The target was a bacterial acyl carrier protein.

Target sequence: MHEKSEKSVNSPENIEQRVTDIIVKQLSVNPEQVTATAGFQTDLKADSLDLVEIIMAFEDEFGIASIPEDKAASMKTVGDAIEFIKANATK

Starting binder sequence: SALEARARRFYRRLEEAYDATLGRLRAAGHPELARQAEETMAEVDRDIKTLTAAETIDRITVGILRIFRLGREGARLQ

In silico complex, binder last:
Amino acid sequence: MHEKSEKSVNSPENIEQRVTDIIVKQLSVNPEQVTATAGFQTDLKADSLDLVEIIMAFEDEFGIASIPEDKAASMKTVGDAIEFIKANATK
Amino acid sequence: SALEARARRFYRRLEEAYDATLGRLRAAGHPELARQAEETMAEVDRDIKTLTAAETIDRITVGILRIFRLGREGARLQ
Repeated sequence: MHEKSEKSVNSPENIEQRVTDIIVKQLSVNPEQVTATAGFQTDLKADSLDLVEIIMAFEDEFGIASIPEDKAASMKTVGDAIEFIKANATK
Repeated sequence: SALEARARRFYRRLEEAYDATLGRLRAAGHPELARQAEETMAEVDRDIKTLTAAETIDRITVGILRIFRLGREGARLQ
């Protein structure tokens, strides 16, 4: 993906990669498994502690003060997370 | 079923997080945060009596999130 891998980690284009890196680290999955339609629990086999740690890692990485509980509960796929983060990231 | 077994595993993890966090909050002198942790656990216990296994898993996940956030707040106030 020639254009997705542009230069700066602070680039908006790098949000998807930063999300993928967090998920790969937390769940010990292959990066190829981390697609927009991949379900955290159903496809990536996250348990409840995994999900909480991922949500809080997103908050820290992207400068989001507190992801609302209803959004956290409805965040079923990687794509859901990316959409929320793109709309709410401060860094 | 497999879903019910997962719900029981998630509940046990909630209990563990709750016990550890409550202990830390009380030891650190944060009684209001400790009260909120107790309320969170009581709410989960009430809610899951009427939920399906899938709904229970989601409810427990929210419960764990609240417990971790209370623990983080308690540590920040130290």

All structures and binding effects described here were predicted by computation rather than measured.

## Variant 1: R66K

The starting binder served as the first template, the best design so far against which each swap was judged. R66K replaced its Arg66, on helix 3, which formed a salt bridge with target Glu69. Versus the template, predicted binding was weaker. The variant could not be placed reliably on the target. Lysine kept the positive charge, so charge alone was apparently insufficient here.

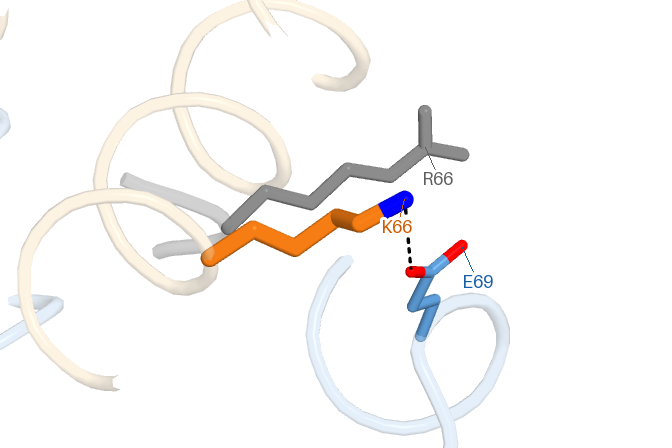
R66K beside target Glu69, with the old side chain in gray, the new one in orange and the target residue in blue. Throughout, dashed lines are the polar contacts of just the one model drawn; the text counts only contacts that most of the models share.

## Variant 2: R69M

Binder Arg69, on helix 3, made a salt bridge with target Glu59 and hydrogen bonds to target Ser66 and the Ile67 backbone. After R69M, the predicted affinity was lower. No dependable binding geometry emerged. Methionine offered length without a charge or side-chain hydrogen bond donors, and probably could not sustain this polar network.

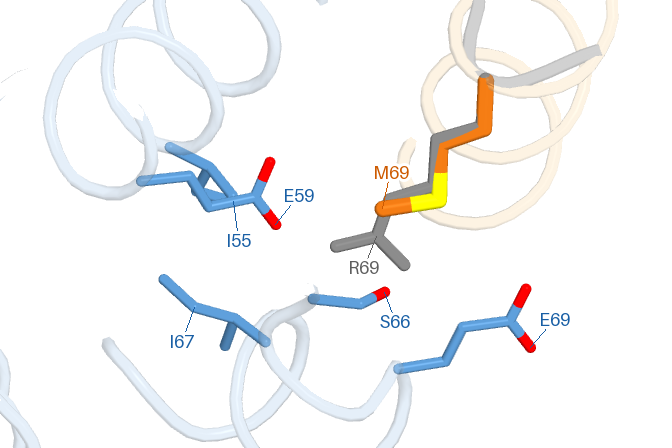
R69M overlaid on the template's pose, near target Glu59, Ser66 and Ile67.

## Variant 3: R69P

R69P put proline in place of the same arginine, the partner of target Glu59, Ser66 and Ile67. Benchmarked against the template, the variant ranked lower for predicted binding. Its position on the target was uncertain. Besides removing the polar group, proline may have distorted helix 3, since it lacks a backbone amide hydrogen.

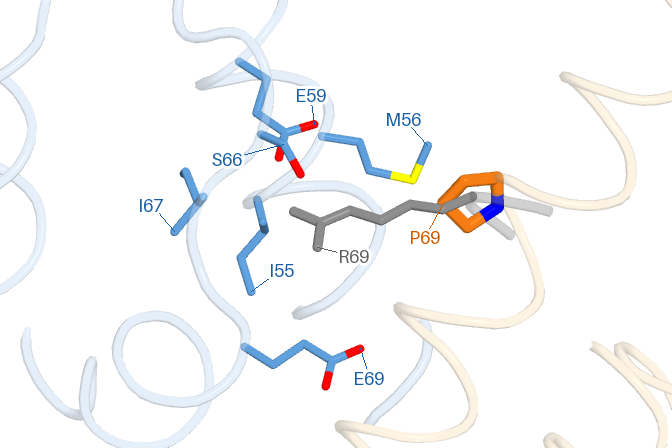
R69P superimposed on the template's pose, with target Met56, Glu59, Ser66 and Ile67.

## Variant 4: R66E

R66E reversed the charge of the binder residue that paired with target Glu69. Modelled binding was weaker than the template's. The calculation gave no trustworthy arrangement of the complex, although repulsion between the two glutamates was a plausible cause.

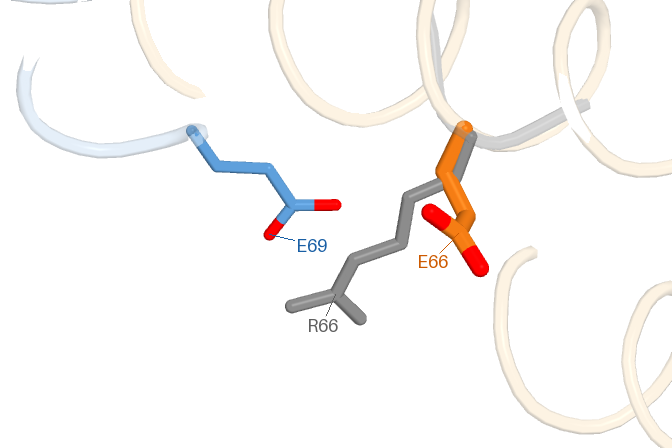
R66E laid over the template's pose, opposite target Glu69.

## Variant 5: T61R

Binder Thr61, on helix 3, rested against target Leu51. After T61R, the computed affinity was far lower. No convincing placement was found for the variant. A long, charged side chain may have been hard to accommodate where a small one had met a hydrophobic surface. The starting binder remained the template.

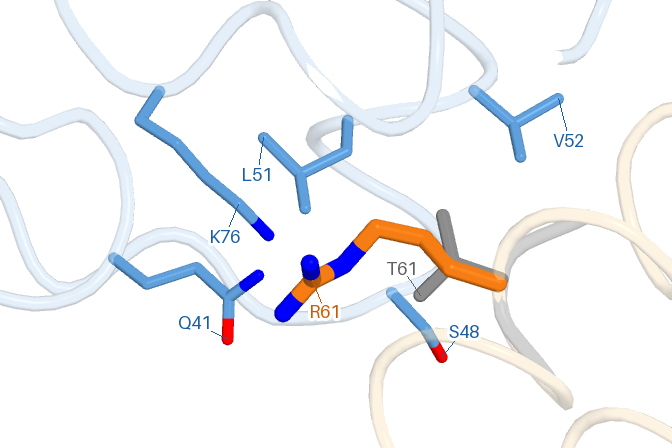
T61R overlaid on the template's pose, among target Ser48, Leu51, Val52 and Lys76.

## Variant 6: R6Q

R6Q placed a neutral glutamine on binder helix 1, where Arg6 only grazed target Gln41. Set against the template, the variant ranked far higher for predicted binding. Gln6 made equally marginal contact with the same residue, so the contacts did not explain the gain. R6Q was carried forward in the new template.

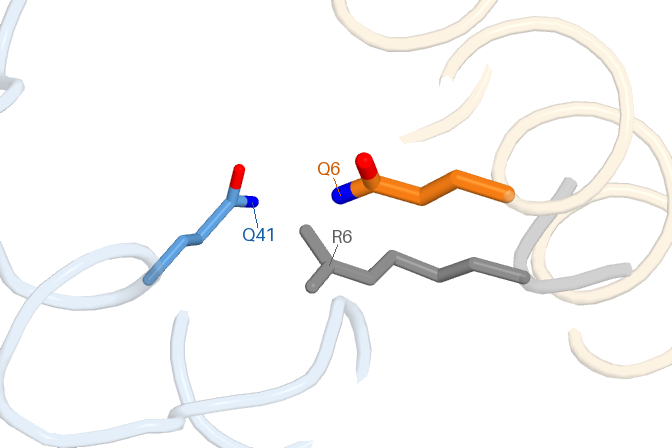
R6Q next to target Gln41.

## Variant 7: V62R

V62R exchanged a compact valine on binder helix 3, which lay against target Glu69, for arginine. Relative to the template, predicted binding was far weaker. The complex was too uncertain for contacts to be assigned. Although arginine could in principle have paired with the glutamate, its bulk probably did not suit this position.

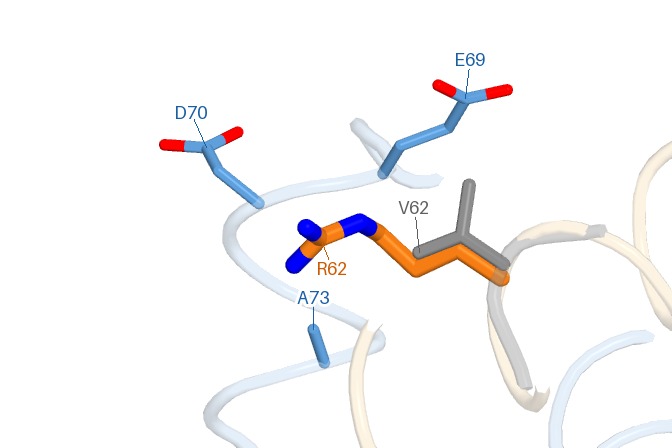
V62R superimposed on the template's pose, near target Glu69, Asp70 and Ala73.

## Variant 8: R66H

In the current template, binder Arg66 both leaned on target Glu69 and formed a salt bridge with it. After R66H, the expected affinity was far lower. No reliable bound structure was obtained. Histidine's short, rigid and largely uncharged side chain may have reproduced neither interaction.

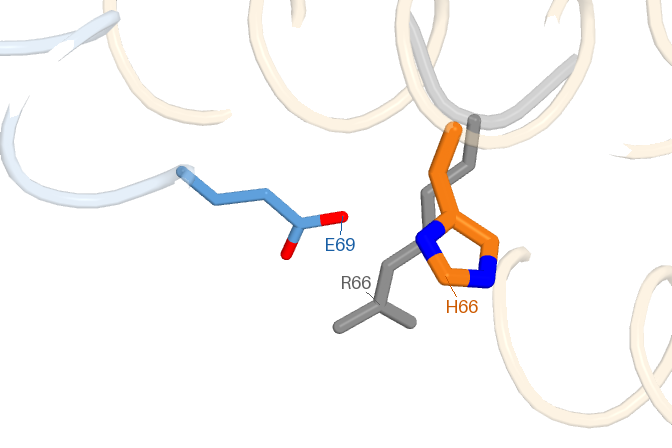
R66H alongside target Glu69.

## Variant 9: F68L

F68L substituted leucine for Phe68 on binder helix 3, whose ring contacted target Leu49, Val52, Glu53 and Met56. Compared with the template, the variant ranked far higher for predicted binding.

Leu68 touched only target Val52 and Met56, but contacts appeared elsewhere. Binder Arg13 settled against target Asp47, binder Thr61 hydrogen-bonded to target Ser48, and binder Leu65 reached target Glu69. The smaller hydrophobic side chain probably let the whole interface seat better. F68L joined R6Q in the template.

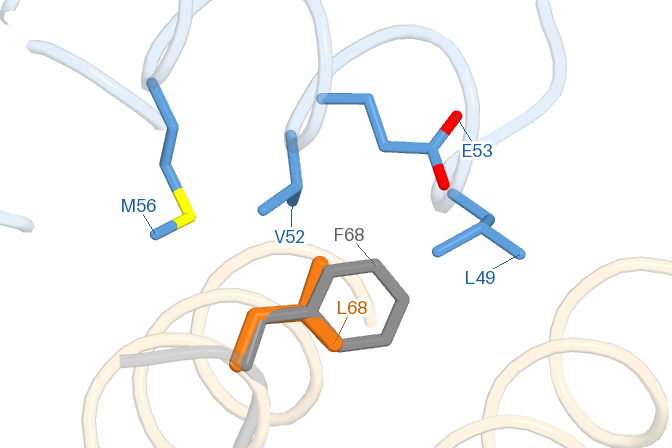
F68L facing target Leu49, Val52, Glu53 and Met56.

## Variant 10: I64G

I64G removed the side chain of Ile64, on binder helix 3, which sat against target Ser48, Leu49 and Val52. Versus the template, predicted binding was about equivalent. Gly64 only brushed the latter two, while binder Ala17 and Leu68 gained contact with target Leu49, and binder Arg69 with target Met56. This repacking may have offset the loss. The template kept Ile64.

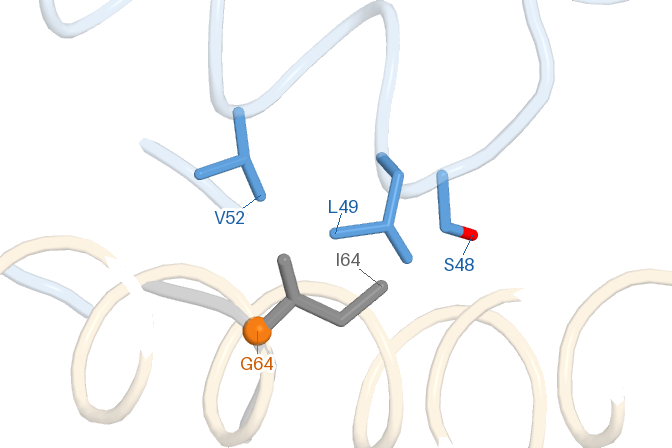
I64G near target Ser48, Leu49 and Val52.

## Variant 11: D58A

Binder Asp58, on helix 3, formed a salt bridge with target Lys76. After D58A, the modelled affinity was far lower. Ala58 made no lasting contact with the target. Binder Arg13 also lost its packing against target Asp47, as did binder Ile64 against target Ser48 and Leu49. The charge pair therefore seemed to help hold the wider interface in register.

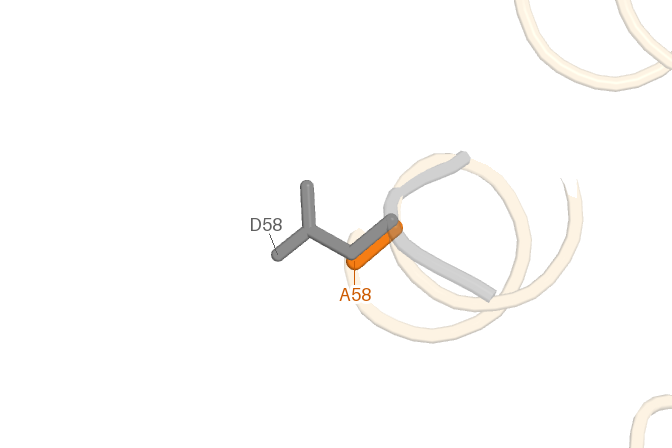
D58A with the template laid onto the variant's pose, and no target residue near enough to be drawn.

## Variant 12: I64K

I64K introduced a positive charge where binder Ile64 met target Ser48, Leu49 and Val52. Benchmarked against the template, the variant ranked far lower for computed binding.

Lys64 still touched target Leu49 and formed a salt bridge with target Glu53, while binder Thr61 gained packing against target Ser48. However, binder Asp58 lost its bridge to target Lys76, and binder Phe10 and Arg13 lost packing against target Ser48 and Asp47, respectively. Satisfying the new charge may have pulled the binder away from more valuable contacts.

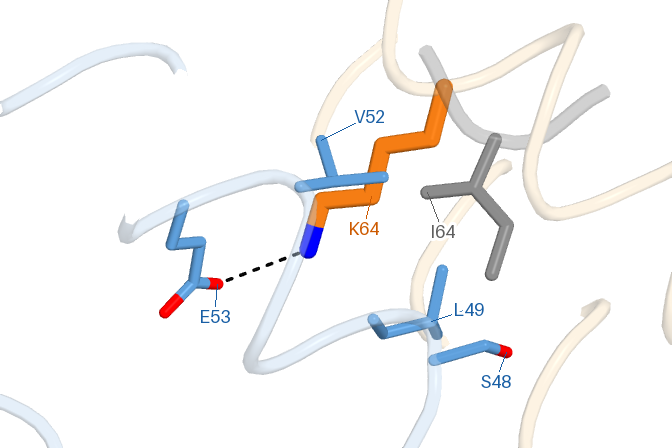
I64K among target Ser48, Leu49, Val52 and Glu53.

## Variant 13: L68V

Binder Leu68 lay against target Val52 and Met56. After L68V, the predicted affinity was much lower. Val68 reached both residues, but binder Thr61 lost its hydrogen bond to target Ser48, and binder Arg13 and Leu65 lost packing against target Asp47 and Met56, respectively. Smaller was thus not always better: valine, shorter and branched near the backbone, apparently failed to seat the helix as leucine did.

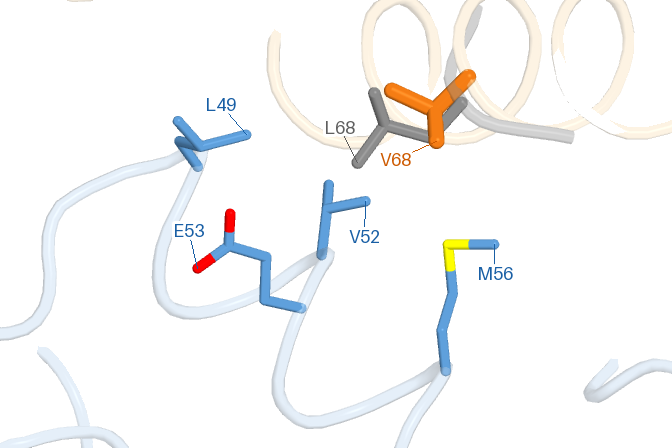
L68V opposite target Leu49, Val52, Glu53 and Met56.

## Variant 14: F10Y

F10Y added a hydroxyl to Phe10, on binder helix 1, whose ring rested on target Asp47 and Ser48. Predicted binding was far weaker than the template's. Tyr10 kept both contacts, and binder Arg76 gained a salt bridge with target Asp60, but the bridge from binder Asp58 to target Lys76 disappeared. The longer side chain may have shifted the binder enough to force an unfavorable trade.

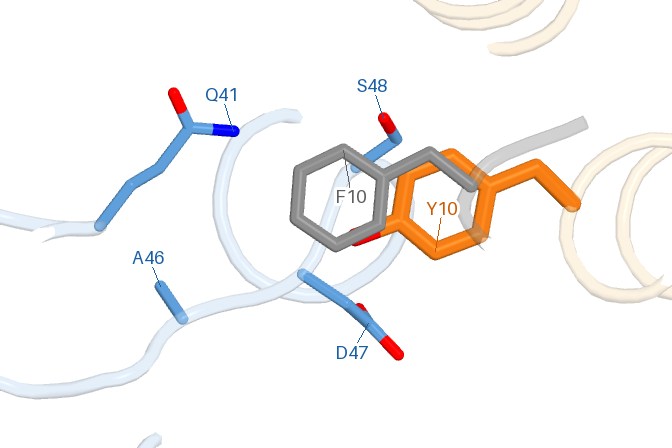
F10Y beside target Gln41, Ala46, Asp47 and Ser48.

## Variant 15: F10D

F10D replaced the same ring, lying against target Asp47 and Ser48, with a short acidic side chain. Judged against the template, the variant ranked higher for predicted binding.

Asp10 contacted target Ser48 and hydrogen-bonded to both its side chain and its backbone. These bonds probably outweighed the repulsion from the nearby negative charge of target Asp47. F10D was retained, giving a template with R6Q, F10D and F68L.

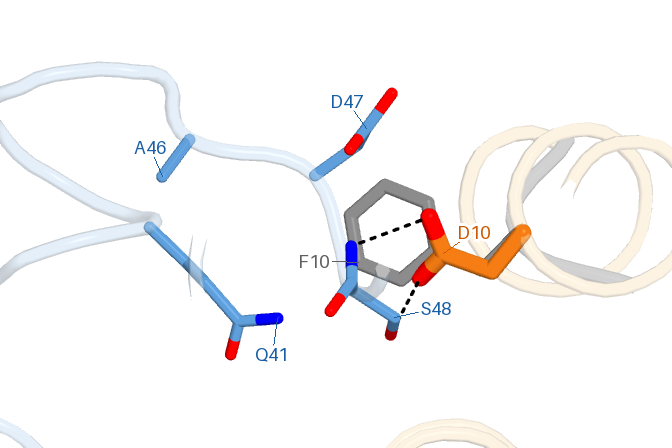
F10D near target Gln41, Ala46, Asp47 and Ser48.

## Variant 16: D58E

D58E lengthened the binder's acidic partner for target Lys76 by one methylene group. Relative to the template, modelled binding was roughly equivalent. Glu58 preserved the salt bridge. Taken with D58A, this suggested that the negative charge mattered more than its exact reach. Asp58 stayed in the template.

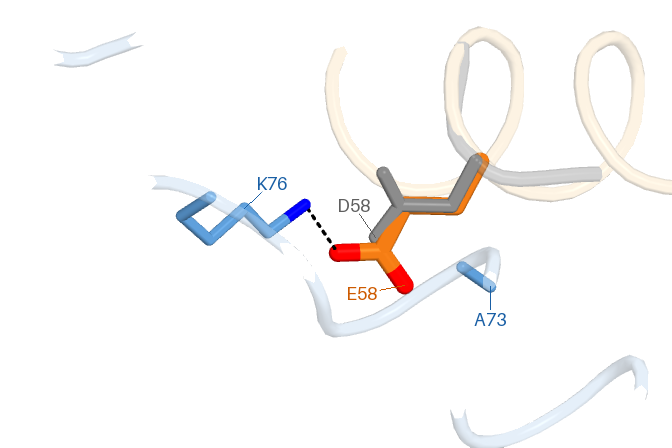
D58E with target Ala73 and Lys76.

## Variant 17: R66L

Binder Arg66 still offered target Glu69 both packing and a salt bridge. After R66L, the predicted affinity was about the same. Leu66 kept the packing without the bridge, and binder Leu65 lost its contact with that glutamate.

The charge was evidently dispensable here, perhaps because leucine supplied a suitable aliphatic surface. Lysine, glutamate and histidine had been tried on earlier templates, so the background may also have mattered. The swap was not carried forward.

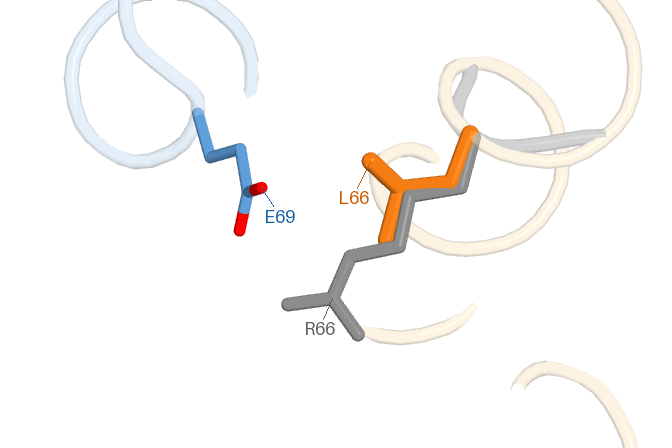
R66L next to target Glu69.

## Variant 18: L65W

L65W enlarged Leu65, on binder helix 3, which touched target Val52, Met56 and Glu69. Compared with the template, the variant ranked lower for expected binding.

Trp65 kept those contacts and added target Ile55, Glu59, Ile67 and Ala72. Binder Arg69 gained contact with target Met56 but lost its packing against target Ser66 and its hydrogen bond to the target Ile67 backbone. The large ring probably crowded the arginine out of its preferred position.

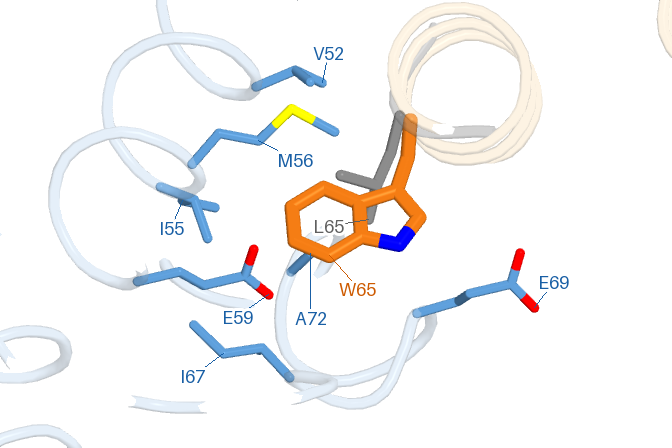
L65W among target Val52, Ile55, Met56, Glu59, Ile67, Glu69 and Ala72.

## Variant 19: V62H

V62H put a polar ring where binder Val62 rested on target Glu69. Versus the template, predicted binding was far weaker. His62 only skimmed target Glu69 and Ala73, and binder Arg66 lost its packing against that glutamate. As with V62R, a larger polar residue appeared to fit poorly in valine's place.

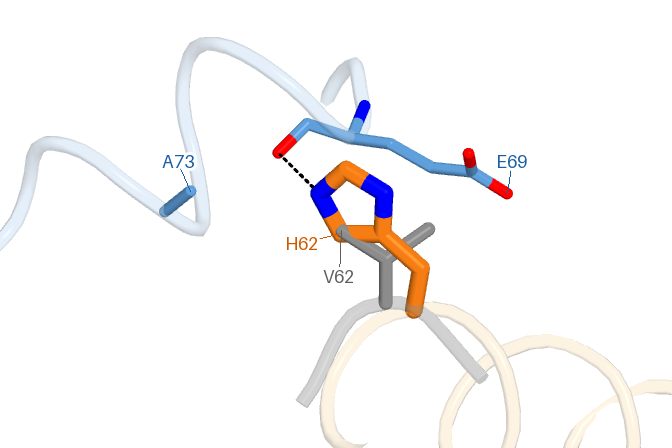
V62H beside target Glu69 and Ala73.

## The resulting design

The best design combined R6Q, F10D and F68L. It ranked far above the starting binder for predicted binding, and its interface was modelled with confidence.

Final binder sequence: SALEAQARRDYRRLEEAYDATLGRLRAAGHPELARQAEETMAEVDRDIKTLTAAETIDRITVGILRILRLGREGARLQ

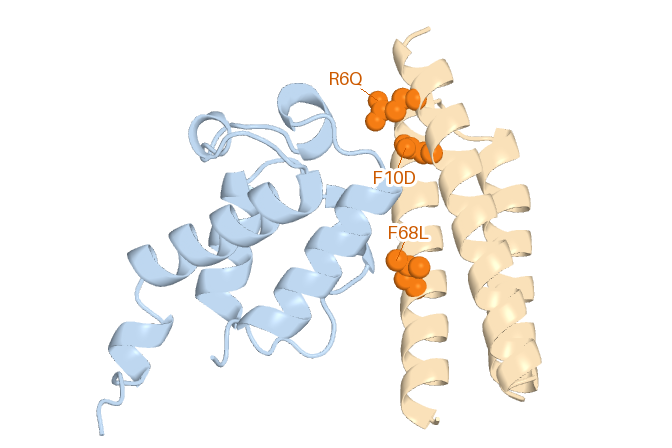
The whole final complex, with the target in pale blue, the binder in pale orange and the side chains changed by R6Q, F10D and F68L as orange spheres.

The predictions favored medium-sized hydrophobic side chains on binder helix 3, facing target Val52 and Met56. Leucine was preferred to tryptophan at position 65, and to both phenylalanine and valine at 68. Position 64 tolerated losing its side chain but not acquiring a lysine.

Around this core, they favored an acidic residue at binder position 58 for target Lys76, and arginine at 69 for target Glu59 and the Ile67 backbone. Binder position 66 accepted arginine or leucine. On helix 1, aspartate at 10 suited target Ser48 better than either aromatic residue, and glutamine was preferred to arginine at 6 for reasons that remained unclear. Binder Arg13 paired with target Asp47, and binder Arg72 with target Glu59 and Asp60, although neither position was varied.

The predictions disfavored large polar replacements for binder Thr61 and Val62, lysine, glutamate or histidine at 66, and swaps that gained new contacts at the expense of the links to target Lys76 or the Ile67 backbone.